Engineer: Which surface of the target, a DUF4440 domain-containing protein from Cohaesibacter, does this minibinder cover?

Analyst: Several strands, their adjoining loops and two glutamates on a helix. All structures and outcomes here are computed predictions, untested by experiment.

Engineer: The target sequence is MKANNSELESELLASWTQFREALVRGDTDALRTLLDDDFKLGHMTGYLQPRQEWLKEIEAGEAVYHSIQDAEVTVHLKTESRATVIARTRTEATVGGTKGQWQMSFVTEYMRRPGDWVAMQTHGSAW

The starting binder is MTIIDVPGILINGEKVRLYLVQDEDEGISFFLLEKDGEYKRVSASEIKYVFISNEEVEKYRIN

Here is the predicted structure of the unmutated complex.
Amino acid sequence: MKANNSELESELLASWTQFREALVRGDTDALRTLLDDDFKLGHMTGYLQPRQEWLKEIEAGEAVYHSIQDAEVTVHLKTESRATVIARTRTEATVGGTKGQWQMSFVTEYMRRPGDWVAMQTHGSAW
Amino acid sequence: MTIIDVPGILINGEKVRLYLVQDEDEGISFFLLEKDGEYKRVSASEIKYVFISNEEVEKYRIN
Repeated sequence: MKANNSELESELLASWTQFREALVRGDTDALRTLLDDDFKLGHMTGYLQPRQEWLKEIEAGEAVYHSIQDAEVTVHLKTESRATVIARTRTEATVGGTKGQWQMSFVTEYMRRPGDWVAMQTHGSAW
Repeated sequence: MTIIDVPGILINGEKVRLYLVQDEDEGISFFLLEKDGEYKRVSASEIKYVFISNEEVEKYRIN
């Protein structure tokens, strides 16, 4: 089925879109379904933030994503069940009491599970 | 080698000024200026955020 790669790429783009939109809504219930239990957010400093810490910050309003606008999104299929999505974005957020607008690259590693793609980790950096 | 002064937040919530040092061979390192005038290297595991403007990223080619 040669169209399978195109379908997988479409699924991954949709998964990233759901992830990005859940962040902007502050929807931690959606995020718990999109992110693996052991998901970590890698900061550009090298700090690996546990999912639970990050979701608590979102729930508390300490991390607020006001907008995340994709500038470029690239899908790299590693296998039928593993992929990397690289999203170069313009992100407006308030984190640690600092509001700003940044060019943020999000590199997310996905694993395919029955019925869905689950984000296993995301690393954020400048672009 | 690039050296810039940027605001940051440590994992304990402390707001600090950091020196970001980007070396072609060694990558990015962070330092604090201590009261005694000495620079102390700060581990990545101690820093949650560093705030770099888009202009600084473009100008200095921060990766």

Each step mutates the template, the best binder so far. Does I11L raise binding?

Analyst: It doesn't; predicted binding is flat. Binder loop residue 11 rests against target Y47 either way, suggesting that the contact tolerates different branching. The template stays.

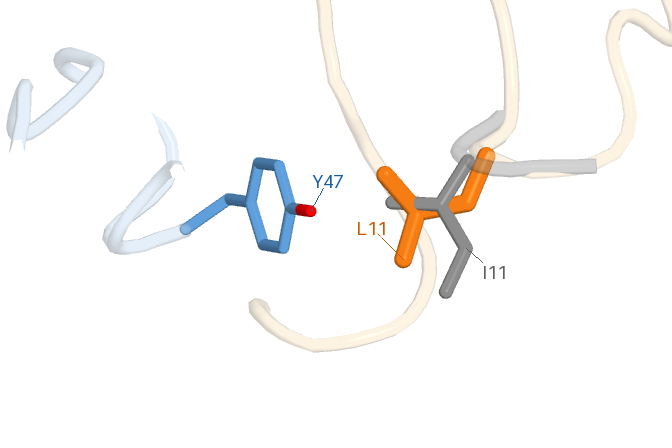
Binder I11L beside target Y47, with the old side chain gray, the new one orange and target residues blue. Only one of the repeated predictions is pictured each time, with dashes for its possible hydrogen bonds; some don't hold up in repeat predictions, and the text doesn't count them.

Engineer: What would you expect F51P+N54S to do to binding strength?

Analyst: Probably weaken it greatly. Binder loop residue F51 sits against target V95, T98 and W102, while N54, in the binder's helix, touches W102 and hydrogen-bonds to the target backbone at Q101 and Q103. The variant has no reliable pose, and either mutation could be responsible.

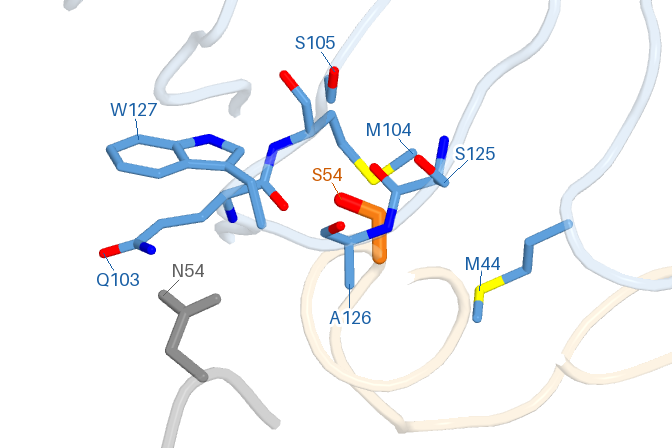
N54S, overlaid on the template's pose, near target M44, Q103, A126 and W127.

Engineer: With I52Q, would the complex be more or less stable?

Analyst: Less stable, by prediction. Binder loop residue I52 lies against target M44, where a polar amide may fit poorly, though the variant's placement is uncertain.

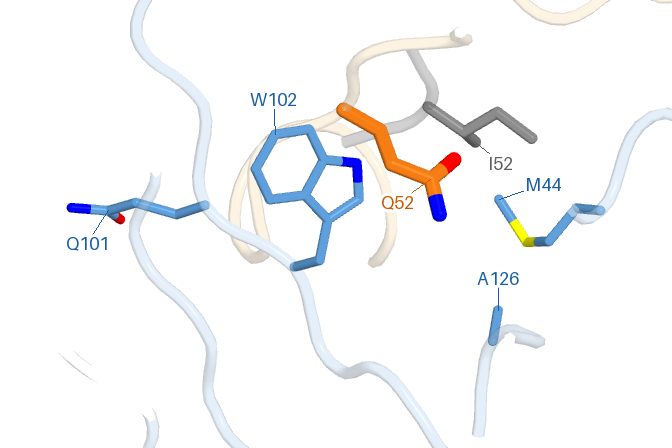
I52Q near target M44, Q101, W102 and A126.

Engineer: Would you keep Y49H+F51T or drop it?

Analyst: Drop it; predicted binding suffers badly. Binder strand residue Y49 contacts target H43 and V95, beside F51's patch. Shrinking both aromatics plausibly removes too much nonpolar surface, and no convincing pose remains.

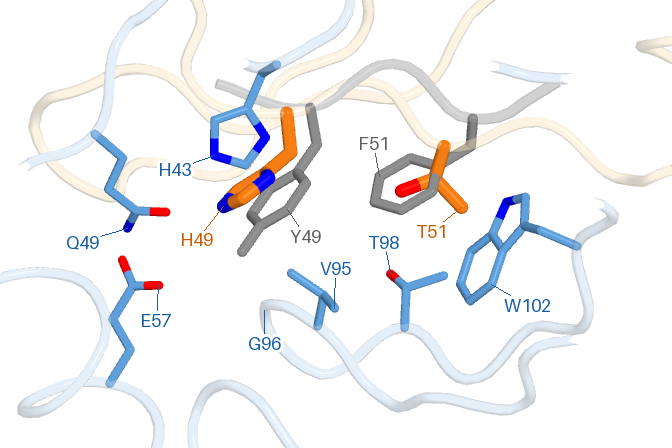
Y49H+F51T near target H43, V95, T98 and W102.

Engineer: Does A44Q+I47T lose affinity?

Analyst: Yes, much of its predicted affinity. In the binder's loop, A44 meets target G46, and I47 meets target T45 through packing and a backbone hydrogen bond. Glutamine might crowd the site, or threonine cover it poorly; with no dependable pose, I can't tell.

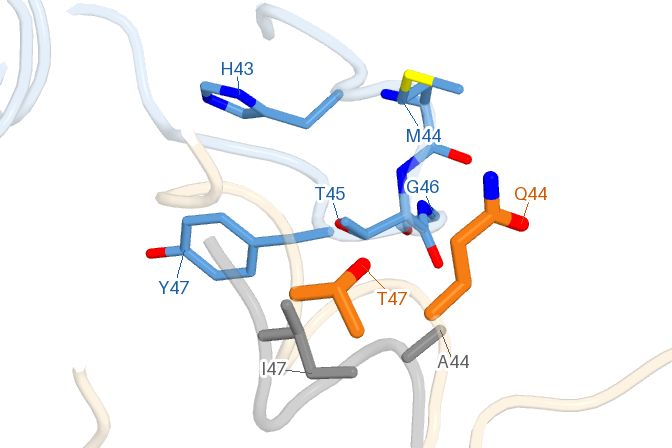
A44Q+I47T, overlaid on the template's pose, near target T45, G46 and Y47.

Engineer: Would you expect F51P alone to loosen the hold?

Analyst: Yes, the modelled hold loosens sharply, leaving no credible pose. Proline removes the ring that meets target V95, T98 and W102, and also restricts the backbone. This mutation could by itself account for the F51P+N54S result.

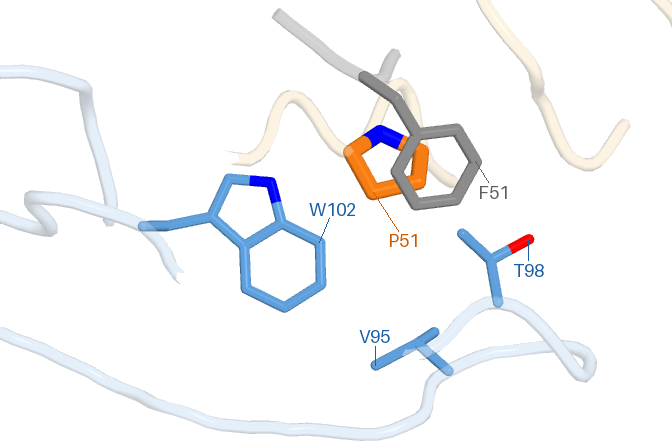
F51P beside target V95, T98 and W102.

Engineer: Say whether I11R+K48Y raises binding.

Analyst: It doesn't; predicted binding falls steeply, and the placement becomes uncertain. Binder strand residue K48 forms salt bridges with target E53 and E57, bonds through its backbone to target H43, and shares target Y47 with I11. Tyrosine cannot supply that positive charge, but arginine at 11 may also hurt.

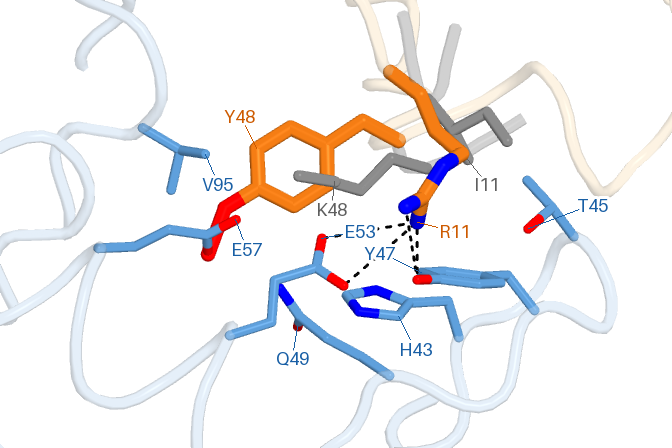
I11R+K48Y near target H43, Y47, E53 and E57.

Engineer: What might S43K+S45N do to binding?

Analyst: Probably strengthen it, so this becomes the template. Before and after, binder loop position 43 makes no lasting target contact, and binder position 45 only grazes target Y47. The contacts don't explain the gain.

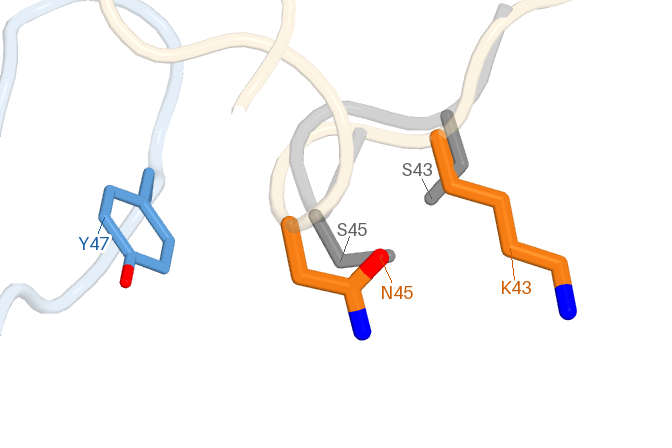
S43K+S45N near target Y47.

Engineer: Would Y19R make the complex more or less stable?

Analyst: More stable in the prediction, and it carries forward. Neither side chain at this binder strand position steadily touches the target. Elsewhere, binder F31 replaces F30 against target T45, while binder A44 and I52 lose their packing on target G46 and M44. The benefit may be indirect.

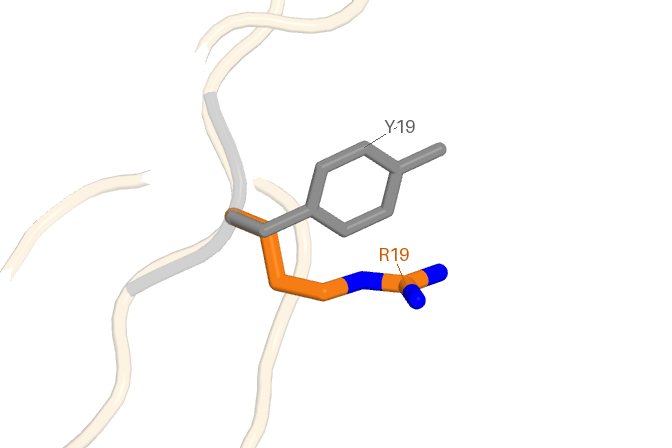
Y19R, with no target residue close enough to draw.

Engineer: Keep or drop I11L+F51P?

Analyst: Drop it; predicted binding suffers heavily, with no trustworthy pose. Leucine was previously tolerated against target Y47, whereas F51P was damaging alone, so the proline is the likely cause.

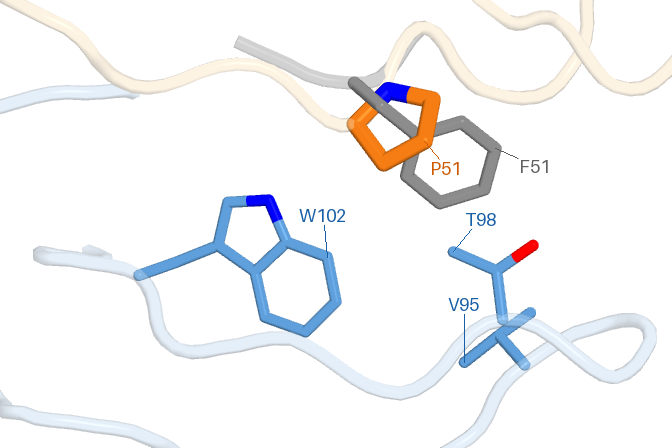
The F51P site of I11L+F51P, beside target V95, T98 and W102.

Engineer: Does V50Y+F51T lose affinity?

Analyst: Yes, a large loss is predicted, and the pose is unresolved. Binder strand residue V50 fits against target M44 and T45, where tyrosine may be too bulky. Threonine also removes F51's ring, so the blame can't be divided.

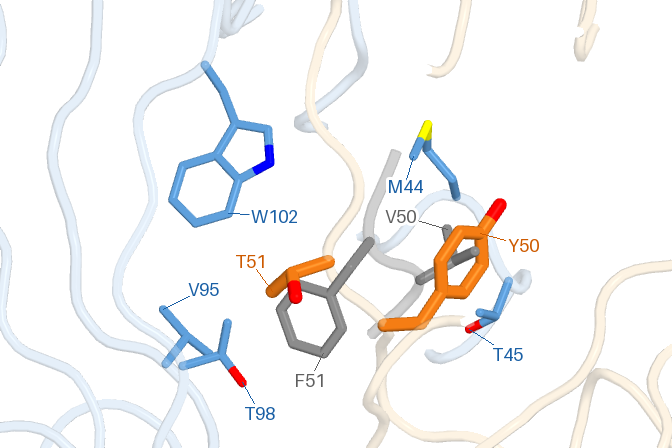
V50Y+F51T near target M44, T45, V95, T98 and W102.

Engineer: Would N54A+I62E loosen the hold?

Analyst: Yes, greatly, in the prediction, which finds no reliable pose. Alanine lacks the amide suited to bonding with the target backbone at Q101 and Q103. Binder loop residue I62 only brushes target M44 and A126, so I suspect N54A, though the added charge could contribute.

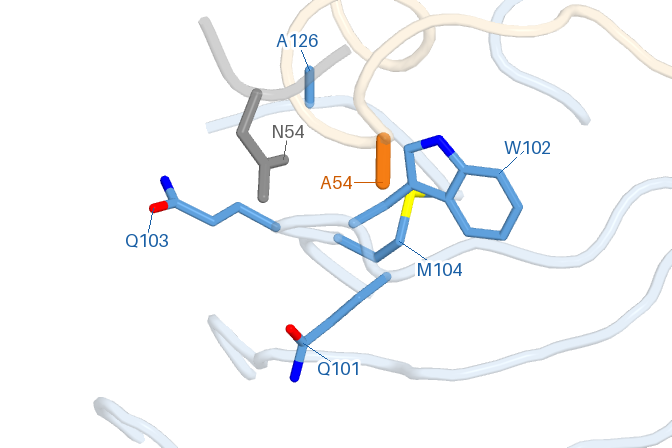
N54A, overlaid on the template's pose, near target Q101, W102 and Q103.

Engineer: Does N45S+V57I raise binding?

Analyst: It doesn't; it lowers predicted binding. Restoring serine at binder position 45 gives up a light touch on target G46, while binder helix position 57 still meets target A126. Binder F31 loses target T45, and binder N54 loses its packing on target W102. Either mutation might shift the fit.

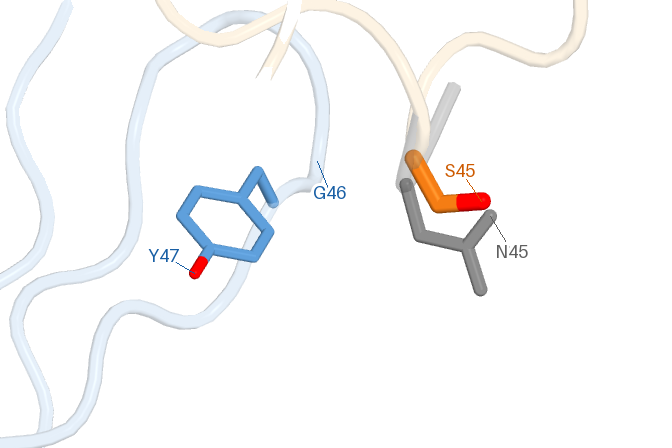
N45S near target G46 and Y47.

Engineer: What would you expect from A44K+N45L?

Analyst: Probably much weaker binding. Both binder loop residues go from glancing contacts to firm ones, lysine with target T45 and leucine with target G46, and binder I9 gains target V95. But binder V50 loses target M44 and T45, and binder F31 also loses that threonine. The bulkier loop may displace its neighbours.

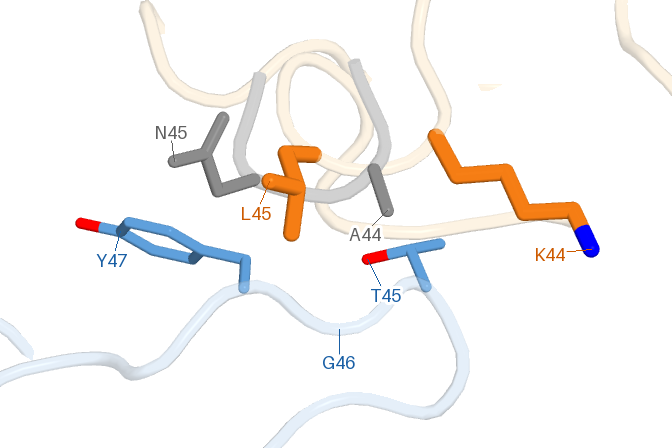
A44K+N45L near target T45, G46 and Y47.

Engineer: With Y49N+F51V, is the complex more or less stable?

Analyst: Far less stable, by prediction, with no settled pose. Both binder rings around target V95 are gone. Valine is hydrophobic but perhaps too small to span target V95, T98 and W102, and asparagine offers target H43 less surface.

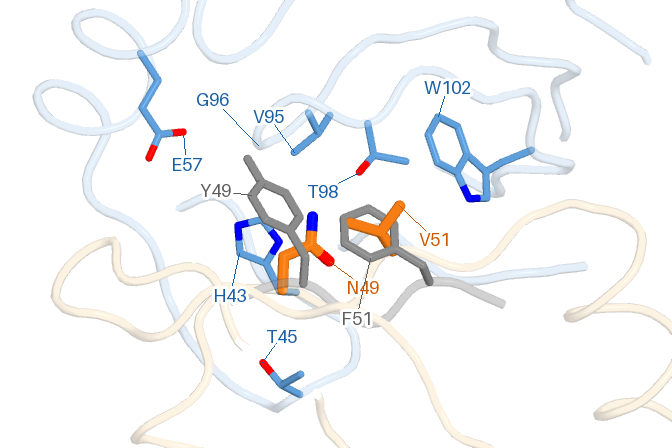
Y49N+F51V near target H43, V95, T98 and W102.

Engineer: Would you keep I11V?

Analyst: Either way; predicted binding hardly shifts. The shorter valine still reaches target Y47, so the extra carbon seems dispensable. The template is unchanged.

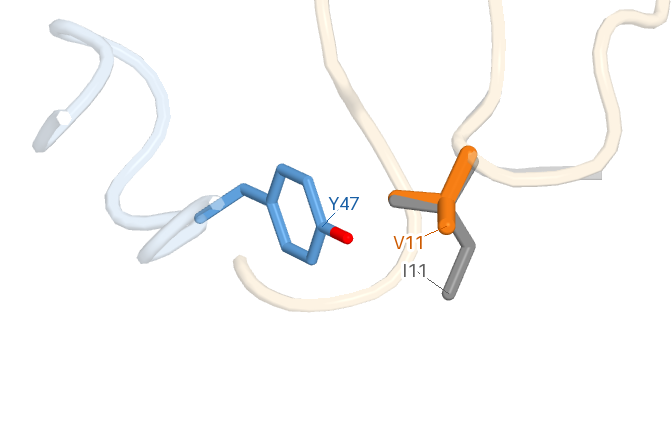
I11V beside target Y47.

Engineer: Does I11V+V50P lose affinity?

Analyst: No, it gains predicted affinity and becomes the template. Binder V11 keeps target Y47, and P50 keeps target M44 and T45. Since I11V alone was neutral, V50P probably supplies the gain. The contact partners are unchanged, but proline may hold the backbone in a suitable shape.

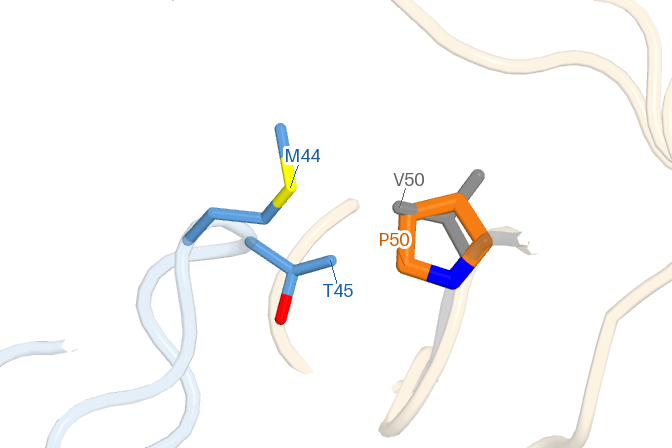
V50P beside target M44 and T45.

Engineer: Would you expect E46L to loosen the hold?

Analyst: No, the modelled hold tightens, and the mutation is kept. Binder loop position 46 has no persistent target contact either way, but neighbouring N45 gains a backbone-to-backbone hydrogen bond with target T45. Leucine may help the loop settle there.

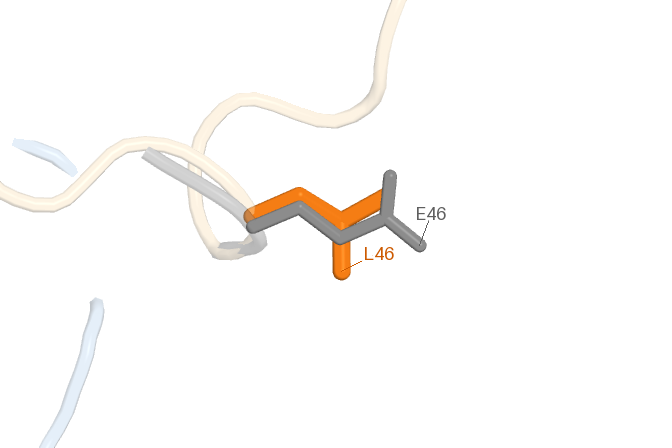
E46L, with no target residue close enough to draw.

Engineer: Which design is best overall?

Analyst: The one carrying I11V+Y19R+S43K+S45N+E46L+V50P, with a confidently modelled interface and far better predicted binding than the start.

Its sequence is MTIIDVPGILVNGEKVRLRLVQDEDEGISFFLLEKDGEYKRVKANLIKYPFISNEEVEKYRIN

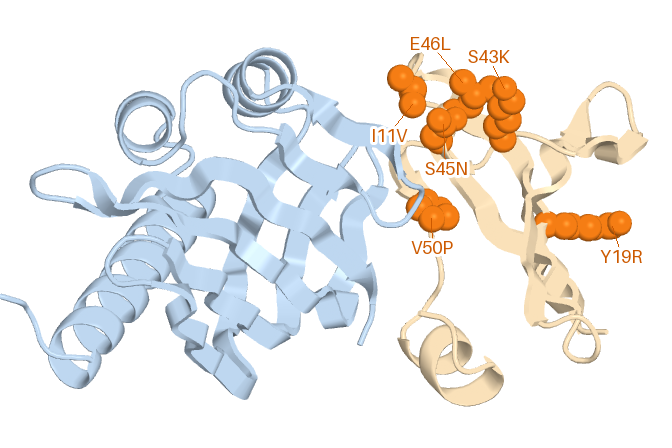
The final complex, with the target pale blue, the binder pale orange and side chains that differ from the start as orange spheres.

Engineer: So what does this target want from a binder?

Analyst: The predictions favor aromatics at binder positions 49 and 51, covering target H43, V95, T98 and W102. They favor lysine at binder 48 for target E53 and E57, asparagine at binder 54 for the target backbone at Q101 and Q103, and isoleucine at binder 47 against target T45. Of these positions, only 51 was changed alone, so the others are less certain.

Compact proline suits binder 50, against target M44 and T45, while isoleucine, leucine or valine serves at binder 11, against target Y47. Positions without steady contact, such as binder 19 and 46, can also improve predicted binding. The results argue against proline at binder 51, glutamine at 52, shrinking both aromatics, and enlarging binder 44 and 45 together.